# Recognizing a charged and hydrophobic surface on a histidine kinase

This site on a bacterial histidine kinase posed a familiar chemical problem: its hydrophobic side chains lay among lysines and arginines, so a partner had to cover greasy surface while accommodating charge. All structures and outcomes described here were predicted by a model, and none was measured.

Target: MNILLVDDEKKFASMLAKRLKLRGIKVDYFFDANTAIQRVENCKNYDVAVLDVKMPGMGGIELRRKLSSIDPRMKFIFLTGHGSKNDYKTGISEASYYLPKPLKINDLIETLYVVAPQNEENKNNF

Starting binder: MSREEREKRARLAELKREIDALVEILSEFINGAKSMADANPEDRRNAAEYDRLFYEYLEISAELR

Modelled complex:
Amino acid sequence: MNILLVDDEKKFASMLAKRLKLRGIKVDYFFDANTAIQRVENCKNYDVAVLDVKMPGMGGIELRRKLSSIDPRMKFIFLTGHGSKNDYKTGISEASYYLPKPLKINDLIETLYVVAPQNEENKNNF
Amino acid sequence: MSREEREKRARLAELKREIDALVEILSEFINGAKSMADANPEDRRNAAEYDRLFYEYLEISAELR
């Protein structure tokens, strides 16, 4: 399972990525939407993107739209502030999940296994 | 900035330093050269400490947002 993580708080993004790697999860992380888009355009597909909703410039909801246009099979998890539910309602029902901050790592891991394509190692068709 | 906010930011800086130290200790597990299945007891204690510090970092960060 290959994860794309995008969050403008550099300390959070790097620490979360390292935490997931300790659990054996493959993660690439980026601090802004444009670098993440460029990576997806130029490398292999990610199974799930974990996106902060509020970022300077392009937020997570708009970023999801751009990433979906590049790879329609990609799934999405949004990280939201506690009072920010209304900020992410656009596009919410389109194979997307939402987790509140402060993030509980077990909730993220459980959600990753719910949303990721099943048995990727056994699916040789894509 | 309030005194409480300054104290929380100081704690975040301390947590980051401790977490960065644990990243160095656990680097072979983080980069995939070793599996946690092969970790010795000290490595497992360091990984558990990383988890504890990371959660505290997240809680304090949320209080400041």

The starting design, a 65-residue minibinder, had no reliable modelled pose. Each variant was made from the template, the best design so far, and compared with it.

## K16I

Lys16, in the binder's first helix, had no contacts that could be assigned. With isoleucine there, the modelled interface improved greatly, and this variant became the template. Ile16 packed against target Lys11, suggesting that the swap replaced charge repulsion with contact along the lysine's hydrocarbon stem.

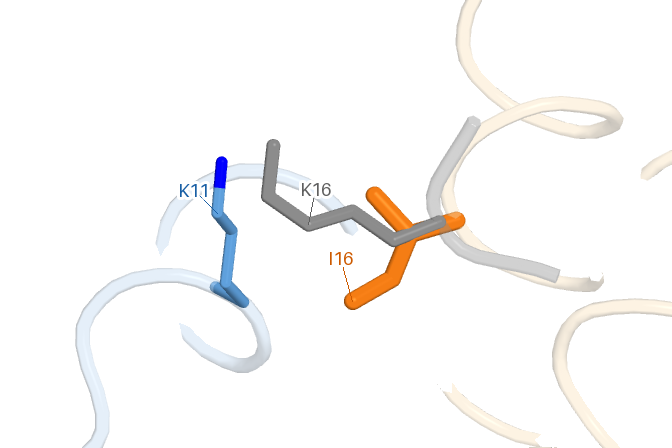
K16I beside target Lys11, with the old side chain gray, the new one orange and target residues blue. These views use one predicted model apiece and draw its polar contacts as dashes; a bond that most other predictions lack is treated as absent in the text.

## Y55E

Binder Tyr55, in the second helix, grazed target Leu103 and Lys104. Computed binding held steady with glutamate, and tyrosine was kept. Glu55 only brushed target Ile105, so one marginal contact apparently replaced another.

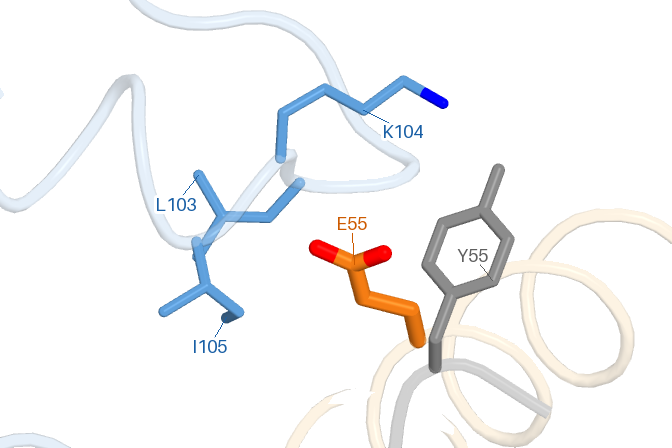
Y55E with target Leu103, Lys104 and Ile105.

## V23E + I30V + A39M + Y55D

Binder Val23 rested on target Lys18, and Ile30 on Lys18, Lys21 and Leu22. Ala39, in the loop, had no steady partner, while Tyr55 grazed the target. The modelled interface deteriorated sharply. Val30 lost target Lys21, and Met39 and Asp55 made only glancing contacts. New salt bridges, from Glu23 to target Lys18 and from binder Asp51 to target Arg23, evidently did not compensate.

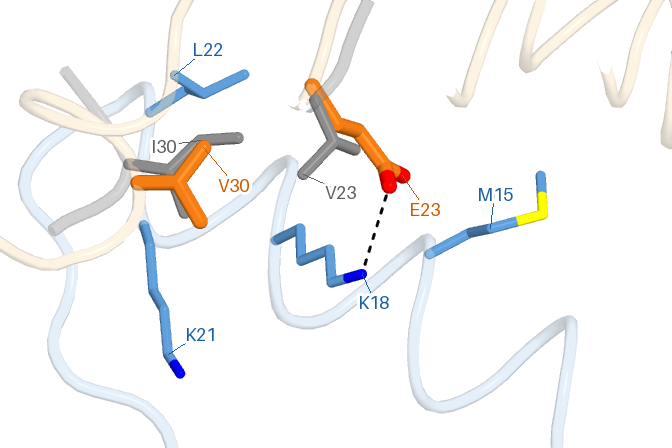
I30V and V23E with target Met15, Lys18, Lys21 and Leu22.

## A62Q

Binder Ala62, late in the second helix, lay against target Pro102. Glutamine left computed binding about level and was not retained. Gln62 skimmed target Gly81, Lys101 and Pro102, while binder Tyr55 settled onto Leu103 and Lys104, perhaps an even trade.

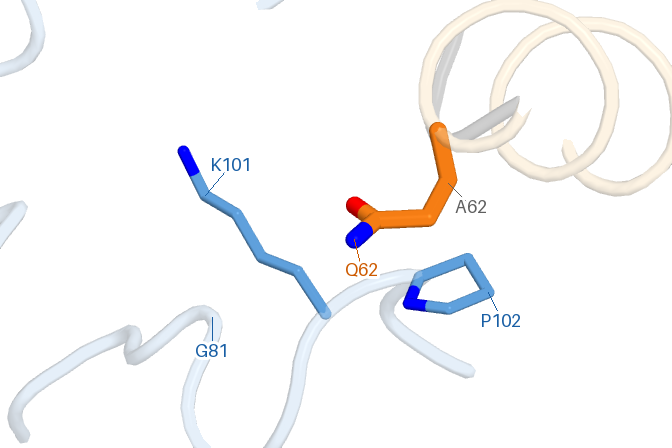
A62Q with target Gly81, Lys101 and Pro102.

## V23W

Tryptophan replaced the first-helix valine that rested on target Lys18. Computed binding went down steeply. Trp23 still met Lys18, so the contacts offered no explanation, although the large ring may have been hard to accommodate.

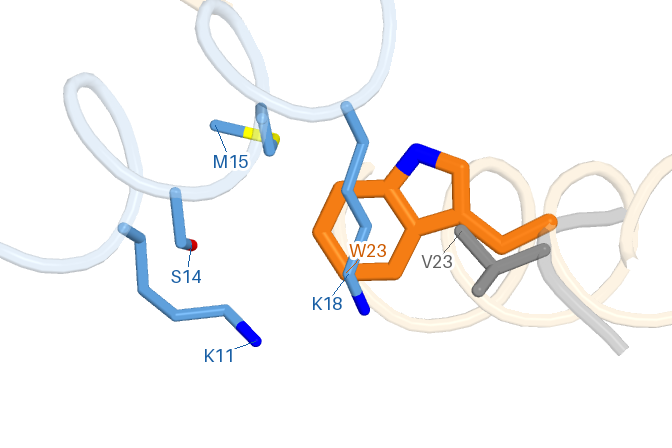
V23W with target Lys11, Ser14, Met15 and Lys18.

## E4R

Glu4, near the binder's amino terminus, had no lasting target contact. Reversing its charge made little difference to the modelled interface, and the template stayed. Arg4 was probably too remote to matter.

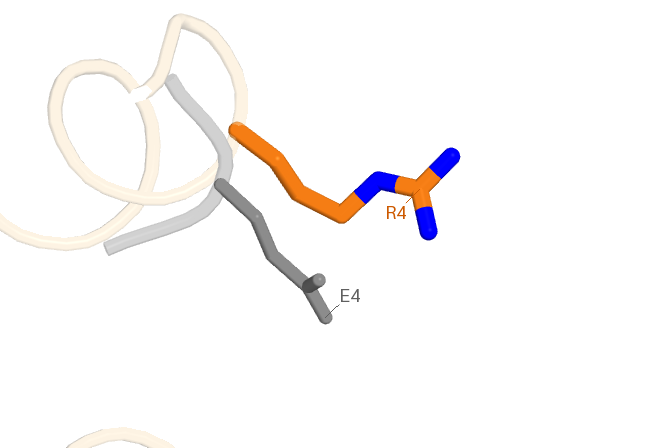
E4R, with no target residue close enough to draw.

## I30L

Binder Ile30, in the first helix, spanned target Lys18, Lys21 and Leu22. Its isomer leucine sent computed binding far down. Leu30 kept Lys18 and Leu22 but missed Lys21, suggesting that the position of the branch mattered as well as hydrophobicity.

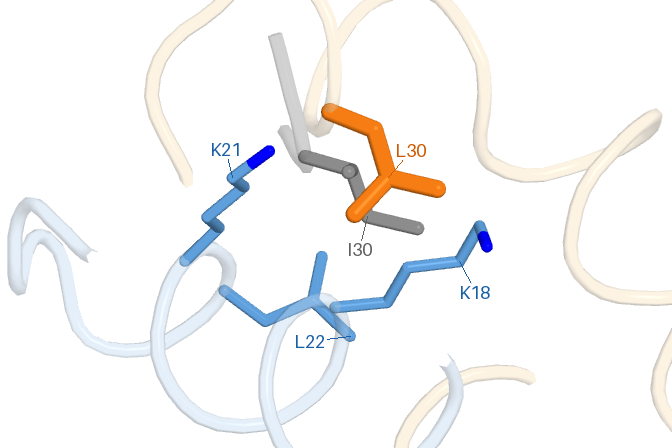
I30L with target Lys18, Lys21 and Leu22.

## I30V

Valine preserved the branching of that same isoleucine but was a carbon shorter. The modelled interface deteriorated severely. Val30 reached only target Leu22, although binder Tyr55 gained packing on target Lys104. Position 30 seemed to need both the length and the shape of isoleucine, and this swap could have accounted for the earlier combined variant's decline.

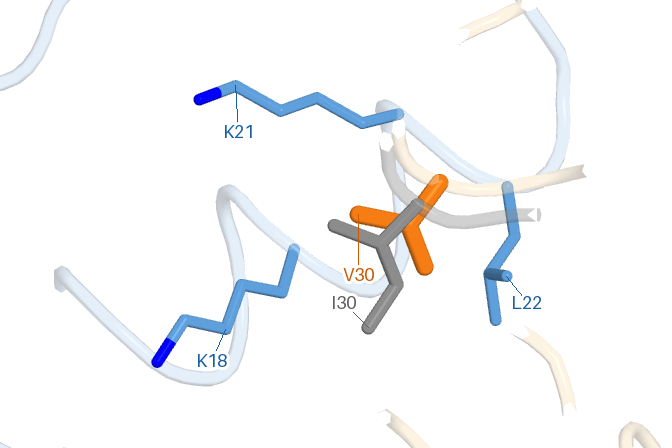
I30V with target Lys18, Lys21 and Leu22.

## L58A

Binder Leu58, in the second helix, pressed on target Phe12 and Leu103. Trimming it to alanine drove computed binding strongly up, giving a new template. Ala58 sat against target Pro102, binder Tyr55 gained Pro102 and Leu103, and binder Phe29 gained target Leu22. The leucine had probably propped the surfaces apart.

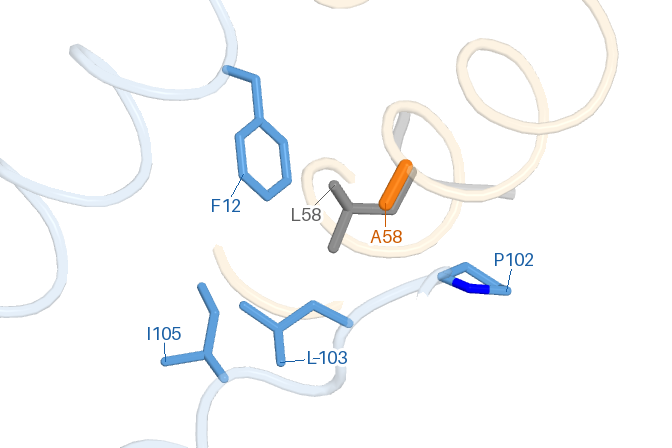
L58A with target Phe12, Pro102, Leu103 and Ile105.

## V23R + F54L + Y55D + S61A

Binder Val23 touched target Lys18, and Phe54 nestled among target Phe12, Met15, Leu16 and Ile105. Tyr55 covered target Pro102 through Lys104, and Ser61 hydrogen-bonded to target Glu9. With all four swapped, computed binding fell heavily. No dependable pose remained. Lost aromatic packing, a missing hydroxyl or repulsion from Lys18 could each have contributed.

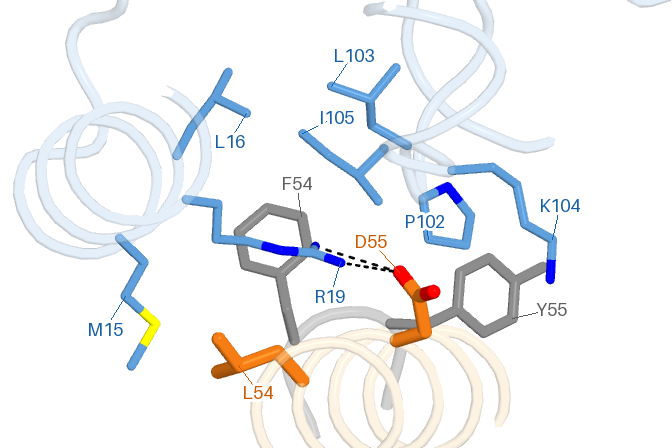
F54L and Y55D with target Met15, Leu16, Arg19, Pro102, Leu103, Lys104 and Ile105.

## E49R

Binder Glu49, in the second helix, had no regular partner on the target. The modelled interface was essentially unchanged by arginine, which was not adopted. Arg49 also stayed clear of the target, presumably making its charge unimportant.

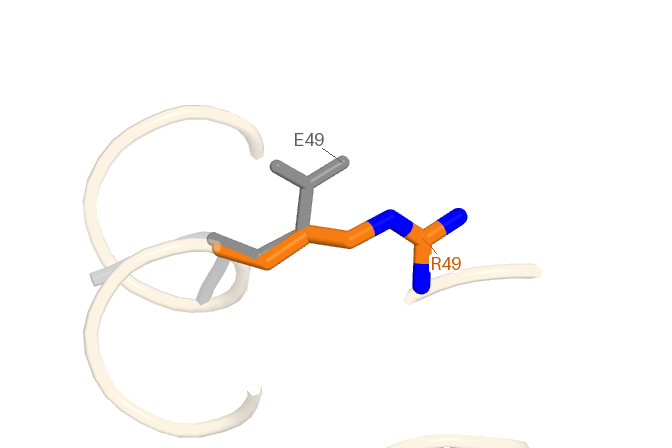
E49R, with no target residue near enough to show.

## Y57K

Binder Tyr57, in the second helix, hydrogen-bonded to target Glu9 and packed against Glu9, Phe12 and Met15. With lysine, computed binding dropped sharply. The model could no longer place the binder with confidence. Lysine could in principle have paired with Glu9, but probably could not replace the ring's broad packing surface.

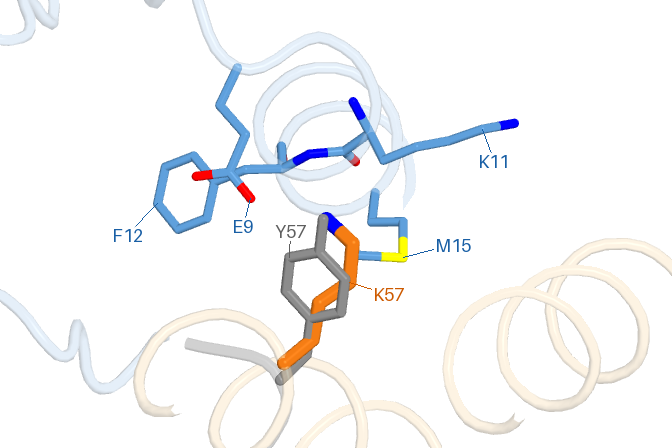
Y57K laid onto the template's pose, with target Glu9, Lys11, Phe12 and Met15.

## L26Y

Binder Leu26, in the first helix, leaned on target Leu22. Tyrosine there caused a large deterioration in the modelled interface. Tyr26 kept Leu22, binder Ala47 and Tyr50 gained target Phe126 and Ile105 respectively, and binder Ile30 left target Lys18. These shifts gave no clear cause, though the ring may have been too bulky.

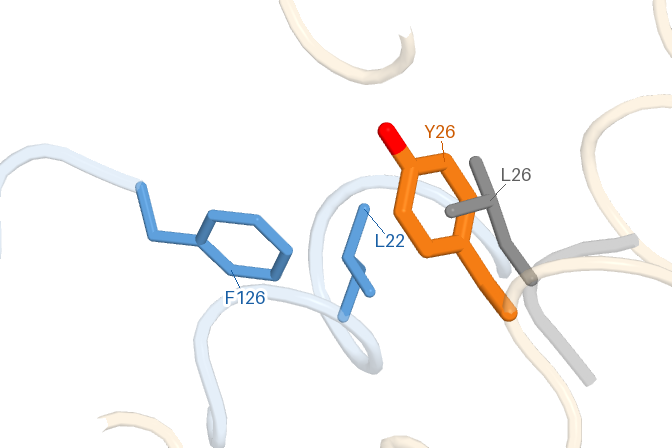
L26Y with target Leu22 and Phe126.

## S2T + M36L + E59R + A62Q

Binder Met36, in the loop, lay on target Leu22, and Glu59 on target Pro102. Neither Ser2 nor Ala62 had a steady contact in this template. Computed binding went up, and all four swaps were carried forward.

Leu36 packed on target Arg23 and Phe126, and binder Phe29, Ala39 and Ala47 also gathered around Phe126. Arg59 kept target Pro102, Gln62 met Lys101, and Thr2 remained free, while binder Ile30 gave up target Lys18. Enclosing the terminal phenylalanine plausibly helped, but no single swap could be credited.

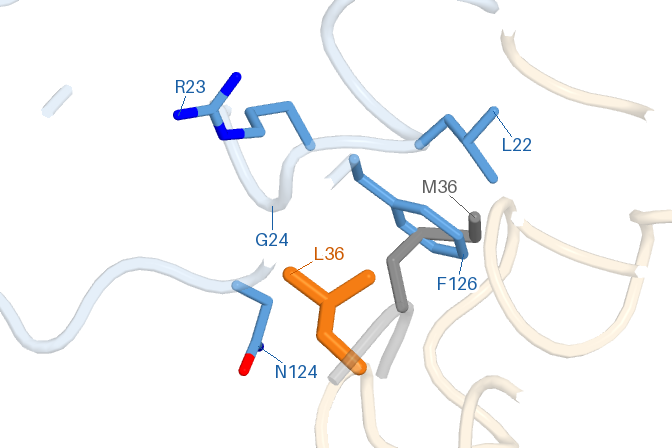
M36L with target Leu22, Arg23, Gly24, Asn124 and Phe126.

## A37L + D43L + R44Y + Y50F

Binder Ala37 had no stable contact, Asp43 grazed target Phe126, and Arg44 packed against it. Tyr50 lay on target Arg19 and Ile105 and hydrogen-bonded to the Met15 backbone. The modelled interface deteriorated, so the template stood.

Leu37 found no partner. Leu43 and Tyr44 packed on Phe126, but binder Phe29 and Ala47 lost it. Phe50 packed on target Met15, Arg19 and Ile105 without the hydrogen bond. Either loss might have outweighed the added hydrophobic contact.

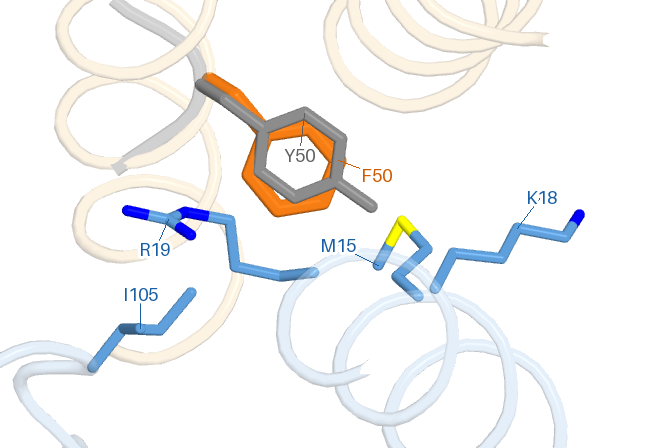
Y50F with target Met15, Lys18, Arg19 and Ile105.

## F54Y

Binder Phe54 sat amid target Phe12, Met15, Leu16, Leu103 and Ile105. Adding a hydroxyl brought computed binding down substantially. Tyr54 hydrogen-bonded to the target's Phe12 backbone and reached Arg19, but left Leu103 and Ile105. Binder Phe29 also lost target Leu22 and Phe126. Satisfying the hydroxyl apparently pulled the ring out of its hydrophobic seat.

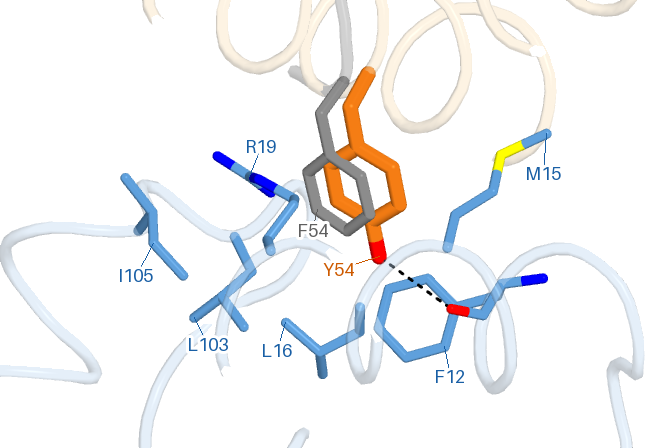
F54Y with target Phe12, Met15, Leu16, Arg19, Leu103 and Ile105.

## What the predictions favored

The best design carried S2T + K16I + M36L + L58A + E59R + A62Q. Its modelled interface was confident and far better than at the start.

Final binder: MTREEREKRARLAELIREIDALVEILSEFINGAKSLADANPEDRRNAAEYDRLFYEYARISQELR

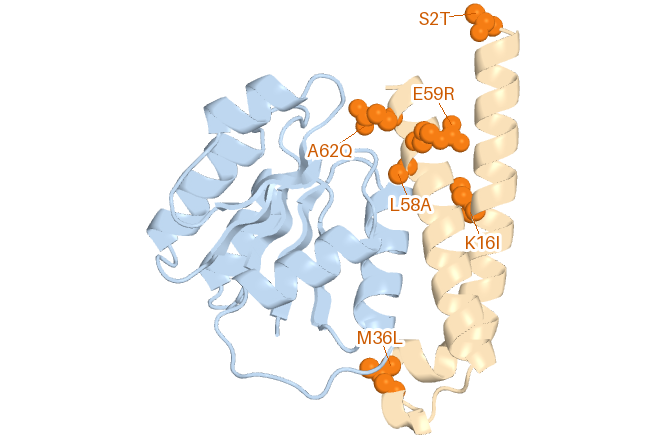
The final complex, with the target pale blue, the binder pale orange and side chains that differ from the start as orange spheres.

On the binder's first helix, the predictions favored aliphatic side chains: Ile16 against target Lys11, Val23 against Lys18, and Leu26 and Ile30 against Leu22. On the second, they favored Phe54 in the hydrophobic pocket, Tyr57 bridging target Glu9 and Phe12, and a small Ala58 beside Pro102.

Supporting contacts, less directly tested, included hydrogen bonds from binder Tyr50 to the target's Met15 backbone and from Ser61 to Glu9, a salt bridge from Asp51 to target Arg19, and packing around target Phe126. Binder positions 4 and 49 tolerated charge reversal.

The predictions argued against lysine at binder positions 16 and 57, large rings at 23 and 26, leucine or valine at 30, a hydroxyl on the ring at 54, and leucine's bulk at 58.